# Fitting a minibinder to a RES domain-containing protein

How does a small protein hold on to a surface that mixes oily patches with charges? The target here, a RES domain-containing protein, presents tyrosine rings, prolines and leucines alongside charged side chains and exposed backbone. A binder has to cover the nonpolar parts without leaving polar groups buried and unpaired.

Target sequence: MLLYRISKCTYIEDLSGTGARLYGGRWNSIGKPMVYMASSRALAMLEVLVHLPPGLIPADFCQATFEVPDDIQVLDMAKLPSNWQEYPEPARLKTMGDAFLKARKHLLLKVPSAVVSEEFNYLLNPAHVGINTVSIVEVKPFTFDERLI

Starting minibinder, 93 residues: QSLEEIYEEYARRLERYAEGDPGLRRALERMQRIAERAVEERSPERFARDFARFLEENADDIGGYADLFKQYALAIAAVRFGGTSALDELFYH

A model of the two together, with the target as the first chain:
């Protein structure tokens, strides 16, 4: 299946999960490597945009398309806390993502997007052996439409 | 809205959340001290390194506000160092 990432061009091909390890994320504790990918280019863009300060859009973003195997754990939606979409997020989300990383049973965890709740993000475990099956289909420069910023 | 106004807005938001939250107050003060030290040394690289360590060492005090601290760090870098490139790994998920 195809998944999408938008990041600074320097790191767009790097699947180590170092950014999430250093800075944390919605579904991982600081110190835990994870790679965040979106189900669509539009969702990947929105996921970056919501974290950027207005008037502070950095240059040198790239978009990548990855091909990943069908080795996907689906999040048990019944276990989500009722406030799972809040910003800042409840700590339980990081506990769930950390448990996925520790288990190493699947390459990917499918989670709902807090930005577009009917759409999904996919969390890649860099420590899973299946990491070597992930391939880059395309990388190209990305810029936000000026009306969005 | 100028870069300085954006920077001040994040500082005010964190100050407001820190009212009645001693842990968050401590985290905010540590963050501000890290920023001022890096400014004095004219080192955005020190800022990025110390900020990453700050997030790790102060996770309990920061609580759910880590993303707001990341946005504040971007604003500090833009205003005090003239660019955000030292924090490029922040966009690296």
């Amino acid at each position: 299946m195809l998944l999408y990432r938008i990041s600074k061009c320097t790191y767009i091909e790097d699947l180590s999960g170092t950014g999430a390890r250093l800075y944390g994320g919605r579904w991982n504790s600081i110190g835990k490597p994870m790679v965040y990918m979106a189900s669509s280019r539009a969702l990947a863009m929105l996921e970056v945009l919501v974290h950027l300060p207005p008037g502070l859009i950095p240059a040198d973003f790239c978009q990548a398309t990855f091909e990943v195997p069908d080795d996907i754990q689906v999040l048990d939606m019944a276990k989500l806390p009722s406030n799972w979409q809040e910003y800042p997020e409840p700590a339980r989300l990081k506990t769930m993502g950390d448990a996925f990383l520790k288990a190493r049973k699947h390459l990917l965890l499918k989670v709902p997007s807090a930005v577009v709740s009917e759409e999904f993000n996919y969390l890649l475990n860099p420590a899973h052996v299946g990491i070597n099956t992930v391939s880059i289909v395309e990388v190209k420069p990305f810029t936000f439409d000026e009306r969005l910023i | 809205q100028s870069l300085e106004e954006i920077y001040e807005e994040y500082a005010r938001r964190l100050e407001r959340y820190a009212e009645g939250d001693p842990g968050l107050r401590r985290a905010l003060e540590r963050m501000q001290r890290i920023a001022e030290r890096a400014v004095e040394e004219r080192s955005p690289e020190r800022f990025a390194r110390d900020f990453a360590r700050f997030l790790e060492e102060n996770a309990d005090d920061i609580g759910g506000y880590a993303d707001l601290f990341k946005q504040y760090a971007l604003a500090i870098a833009a205003v005090r160092f003239g660019g955000t490139s030292a924090l490029d790994e922040l966009f690296y998920h």

Nothing here is measured in a lab: both the structures and the effects of mutations are computed. Each mutant is made from, and compared with, the best design so far, called the parent.

## Phenylalanine 51 to methionine

Phe51, in the binder's third helix, rests against target Tyr23. With methionine in its place, predicted binding deteriorates, and the parent stays. The mutant cannot be placed reliably on the target, so its contacts are unknown. A flexible chain may be a poor substitute for a ring beside this tyrosine.

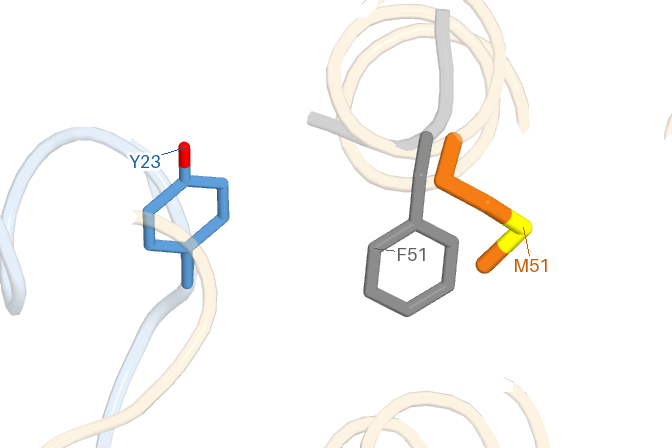
Phenylalanine 51 to methionine beside target Tyr23, with the old side chain gray, the new one orange and the target blue. The close-ups each come from a single predicted structure, whose polar contacts are dashed; the text follows the consensus of the predictions, so the two can differ.

## Phenylalanine 91 to proline, tyrosine 92 to glutamine

In the binder's tail, Phe91 touches target Lys8, Leu52, Pro58 and Phe61. Its neighbor Tyr92 lies on target Tyr11, Thr18 and Gly19 and hydrogen-bonds to Asp14. Changing both loosens the modelled grip, and the pair is dropped. Pro91 moves to target Thr18, Gly19 and Leu22, while Gln92 makes only glancing contact. Proline's constrained backbone may reroute the tail, though either mutation could contribute.

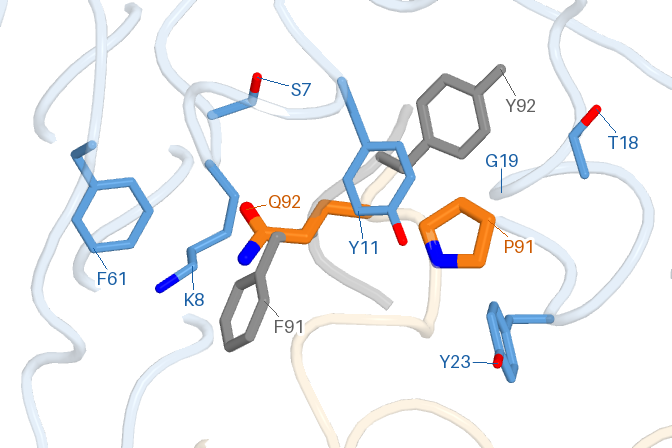
Phenylalanine 91 to proline and tyrosine 92 to glutamine, near target Lys8, Tyr11, Thr18 and Phe61.

## Alanine 75 to leucine

Ala75, in the binder's fourth helix, only grazes target Leu56. The leucine mutant is predicted to be a far better binder and becomes the parent. Leu75 reaches target Pro53, as does binder Gln71, while binder Ile6 and Tyr10 gain target Pro54. The larger side chain probably fills a gap, seating both helices against this nonpolar loop.

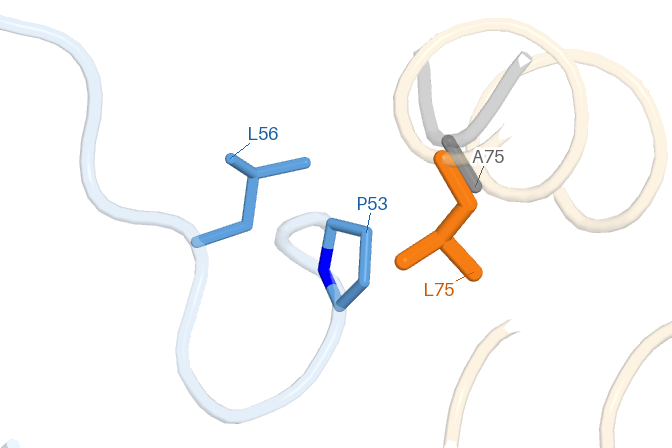
Alanine 75 to leucine, with target Pro53 and Leu56.

## Phenylalanine 91 to leucine

Binder Phe91 still sits among target Lys8, Leu52, Pro58 and Phe61. With leucine there, predicted binding is essentially unchanged, so the parent keeps phenylalanine. Leu91 holds on to target Lys8 and Pro58, suggesting that a smaller hydrophobic group is enough.

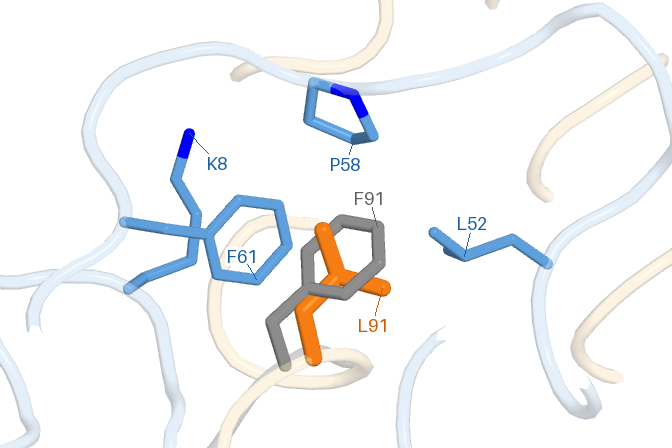
Phenylalanine 91 to leucine, among target Lys8, Leu52, Pro58 and Phe61.

## Alanine 52 to valine, histidine 93 to asparagine

Ala52, in the binder's third helix, brushes target Tyr23. The binder's terminal His93 touches target Ala20 and hydrogen-bonds to the Gly24 backbone. Together the mutations tighten the computed grip, and both are carried forward.

Val52 covers target Leu22 and Tyr23, Asn93 makes only light contacts, and binder Phe91 gains a backbone hydrogen bond with target Lys8. The benefit could come from added nonpolar contact, a resettled tail, or both.

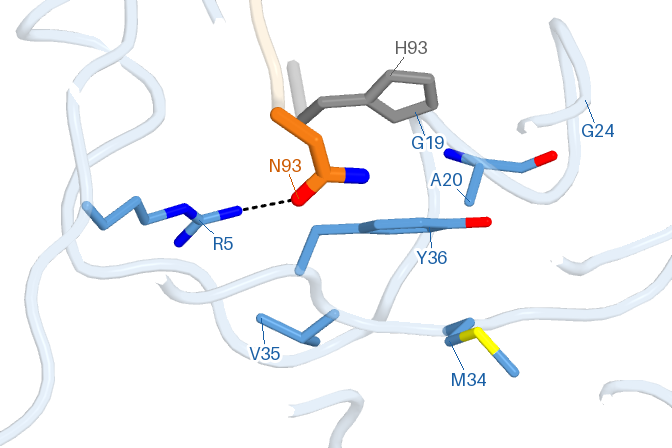
Histidine 93 to asparagine, near target Arg5, Ala20, Gly24 and Tyr36.

## Tyrosine 92 to glutamine

Binder Tyr92 lies against target Tyr11, Thr18 and Gly19, with hydrogen bonds to Asp14 and, through its backbone, Arg5. The glutamine mutant is predicted to be on par with the parent and is not kept. Gln92 preserves those bonds and adds one to the backbone of target Gly19. The ring seems dispensable, which points toward proline as the trouble in the earlier pair.

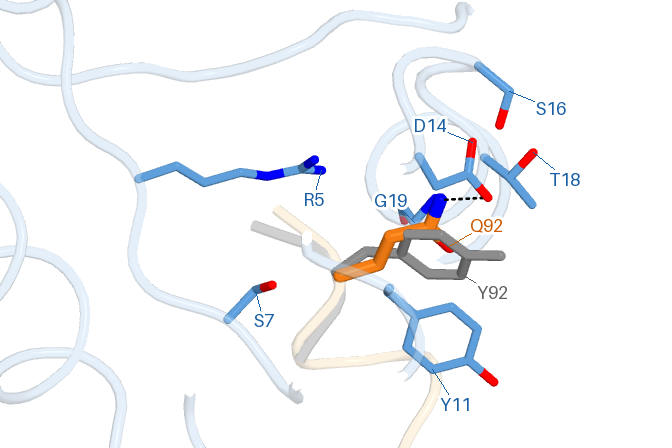
Tyrosine 92 to glutamine, near target Arg5, Tyr11, Asp14 and Gly19.

## Phenylalanine 91 to leucine, alongside Val52 and Asn93

Binder Phe91 now has a backbone bond to target Lys8, besides touching it, Leu52, Pro58 and Phe61. Relative to this parent, leucine improves predicted binding and is adopted.

Leu91 again touches target Lys8 and Pro58, without that bond. Binder Leu87 gains target Leu56, and a hydrogen bond to target Tyr23 now comes from binder Glu89 instead of Lys70. These trades offer no clear explanation, but a mutation's effect evidently can depend on its background.

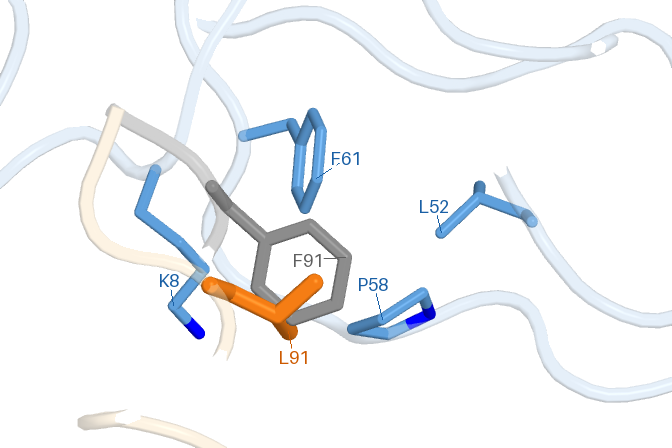
Phenylalanine 91 to leucine, with target Lys8, Leu52, Pro58 and Phe61.

## Phenylalanine 51 to methionine, beside Val52

Binder Phe51 now shares target Tyr23 with its neighbor Val52. Methionine loosens the modelled grip, so phenylalanine stays. Met51 finds no lasting contact, and Val52 loses target Leu22 and Tyr23. The ring may both touch the target and help position its helix, which would fit both methionine mutants.

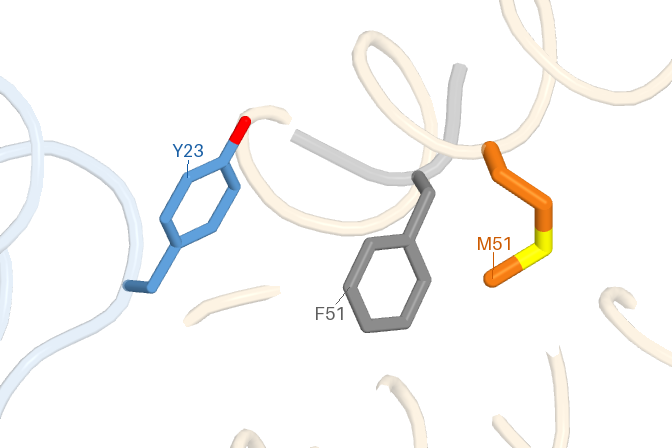
Phenylalanine 51 to methionine, next to target Tyr23.

## Alanine 66 to leucine, leucine 90 to methionine

Ala66, in the binder's fourth helix, scarcely reaches target Tyr23 and Ile30, while Leu90 in the tail rests on that same tyrosine. The double mutant is expected to bind better and becomes the parent.

Leu66 lies on target Gly24, and Met90 keeps the tyrosine contact. Target Tyr87 exchanges binder Asp67 for Tyr17 and Tyr65, and binder Gly64 forms a backbone hydrogen bond with target Glu89. Leucine may exploit the space that a glycine leaves open, but neither mutation is tested alone.

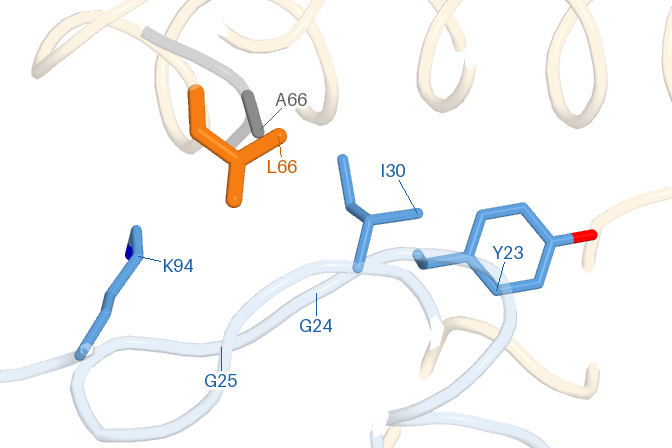
Alanine 66 to leucine, near target Tyr23, Gly24 and Ile30.

## Isoleucine 6 to tyrosine, aspartate 88 to glutamine

Ile6, in the binder's first helix, touches target Pro54. Binder Asp88 lies against target Tyr11 and forms a salt bridge with Lys8. With both replaced, predicted binding deteriorates sharply, and the parent stays. No reliable arrangement of the complex emerges. Crowding by tyrosine and loss of the negative charge are both plausible causes.

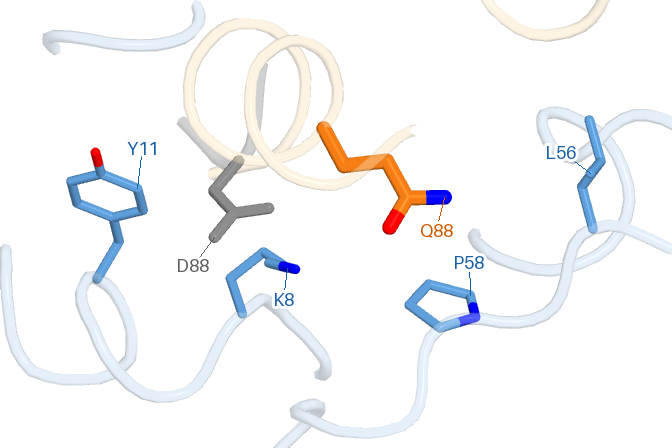
Aspartate 88 to glutamine, near target Lys8, Tyr11, Leu56 and Pro58.

## Methionine 90 to phenylalanine

Binder Met90 leans on target Tyr23. Phenylalanine greatly loosens the computed grip and is discarded. Phe90 still touches the tyrosine, but binder Glu89 loses target Thr18, and binder Leu91 loses target Phe61. A rigid ring may displace the tail where leucine and methionine both fit.

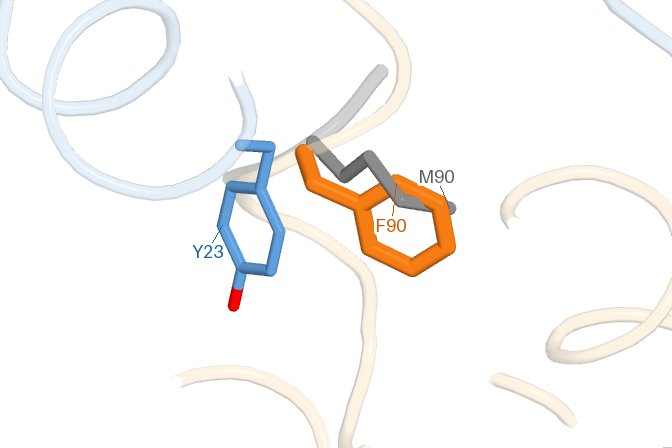
Methionine 90 to phenylalanine, beside target Tyr23.

## Aspartate 67 to leucine

Asp67, in the binder's fourth helix, touches and hydrogen-bonds to target His51. The leucine mutant is predicted to bind about as well as the parent, which is retained. Leu67 stays against the histidine without the bond. That bond may add little, or nonpolar contact may make up for it.

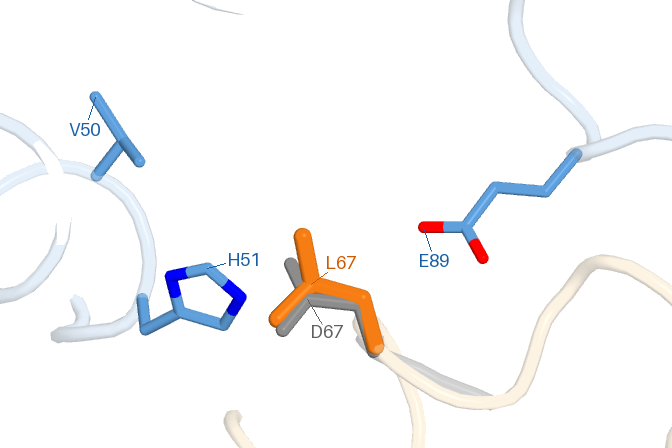
Aspartate 67 to leucine, near target Val50, His51 and Glu89.

## Alanine 86 to lysine, aspartate 88 to asparagine

In the binder's tail, Ala86 skims target Tyr23, while Asp88 touches target Tyr11 and pairs with the charge of Lys8. Predicted binding deteriorates steeply, and neither mutation is kept.

Lys86 has no stable partner, and Asn88 touches target Lys8 without a salt bridge. Both mutants that neutralize position 88 fare much worse, suggesting that its charge matters, although each carries a second mutation.

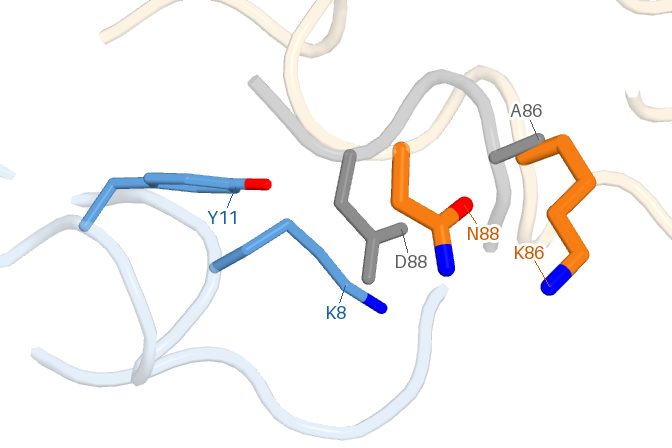
Alanine 86 to lysine and aspartate 88 to asparagine, with target Lys8 and Tyr11.

## Leucine 66 to valine, methionine 90 to glycine

Binder Leu66 and Met90 cover target Gly24 and Tyr23, respectively. Shrinking both leaves the modelled grip far looser, so the parent stands. Val66 and Gly90 hardly reach the target, and the backbone bond from binder Gly64 to target Glu89 disappears. Lost reach at either position could be responsible, and glycine may also make the tail floppier.

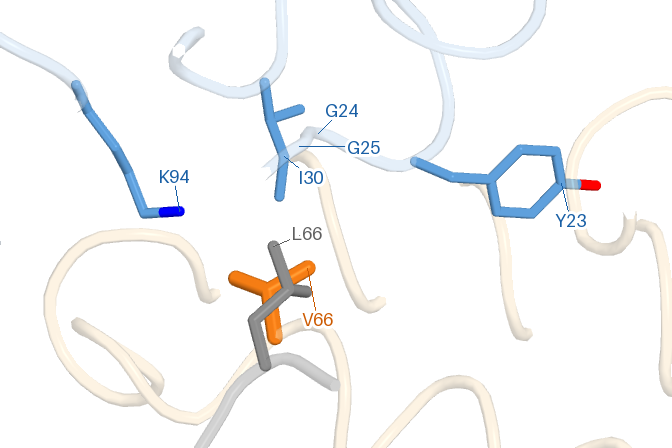
Leucine 66 to valine, near target Tyr23, Gly24 and Ile30.

## Leucine 87 to alanine

Binder Leu87 makes only faint contact with target Tyr23. The alanine mutant is predicted to be a poorer binder and is set aside. Ala87 has no consistent contact, binder Thr84 loses target Leu56, and binder Glu89 loses target Tyr11. Leucine may act indirectly, by shaping the tail.

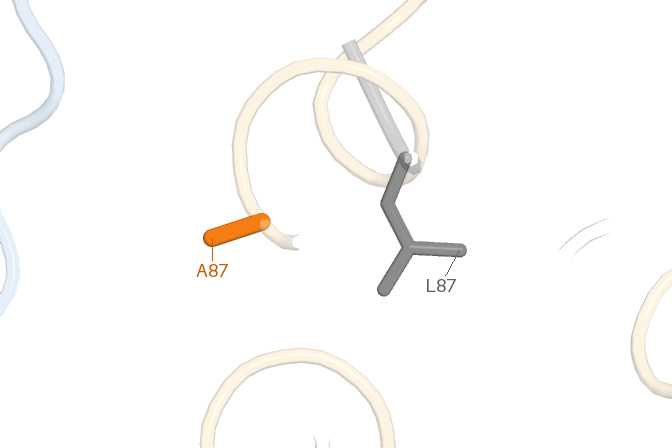
Leucine 87 to alanine, with the old binder laid onto the new pose and no target residue close enough to draw.

## Leucine 3 to tryptophan, alanine 59 to valine

Leu3, in the binder's first helix, rests on target Gly55 and Leu56, while Ala59 in the third grazes target Ile30. Predicted binding deteriorates, and the parent is retained.

Trp3 keeps only target Leu56, and Val59 gains nothing. Farther off, binder Tyr17 and Tyr65 lose target Tyr87. Extra bulk at either site may tilt the binder.

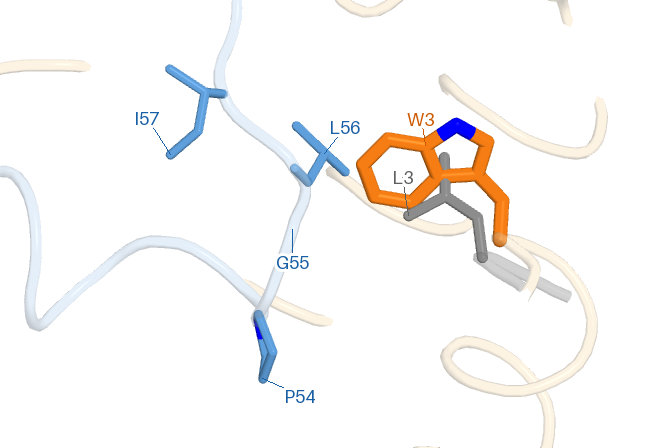
Leucine 3 to tryptophan, beside target Pro54, Gly55, Leu56 and Ile57.

## Tyrosine 65 to histidine, leucine 68 to glycine

Tyr65, in a binder loop, touches target Tyr87 and Pro88, and Leu68 in the fourth helix also meets that tyrosine. The computed grip stays about as it was, so the parent remains. His65 keeps both partners and adds a hydrogen bond to target Tyr87, which Gly68 scarcely reaches. The new bond may offset the lost contact.

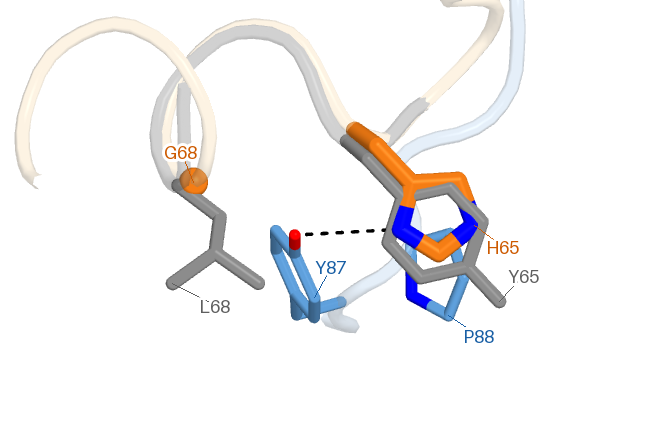
Tyrosine 65 to histidine and leucine 68 to glycine, with target Tyr87 and Pro88.

## What this target wants from a binder

The best design carries Val52, Leu66, Leu75, Met90, Leu91 and Asn93. It is predicted to bind far better than the start, with a confidently modelled interface.

Final sequence: QSLEEIYEEYARRLERYAEGDPGLRRALERMQRIAERAVEERSPERFARDFVRFLEENADDIGGYLDLFKQYALLIAAVRFGGTSALDEMLYN

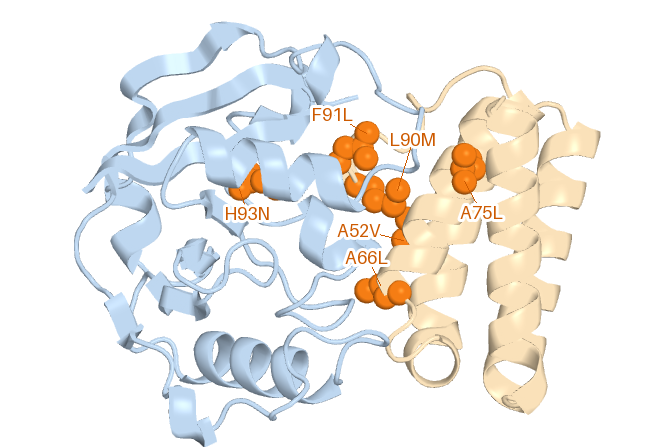
The final complex, with the target pale blue, the binder pale orange and the changed side chains as orange spheres.

The predictions favor nonpolar cover over two target patches. At the loop from Pro53 to Leu56, leucine at binder position 75 gives the clearest single gain. Around target Tyr23 and Gly24, they favor an aromatic ring at binder position 51 and a flexible hydrophobic chain at 90. Val52 and Leu66 also suit this patch, though each arrives with another mutation.

In the binder's tail, the predictions favor leucine at 87 and 91, and probably a negative charge at 88 facing target Lys8. Binder position 92 accepts tyrosine or glutamine, and 67 accepts aspartate or leucine.

They argue against methionine at binder position 51, phenylalanine at 90 and alanine at 87. On the weaker evidence of paired mutations, they also discourage neutralizing 88, shrinking 66 and 90, putting proline at 91, or adding large rings at 3 and 6.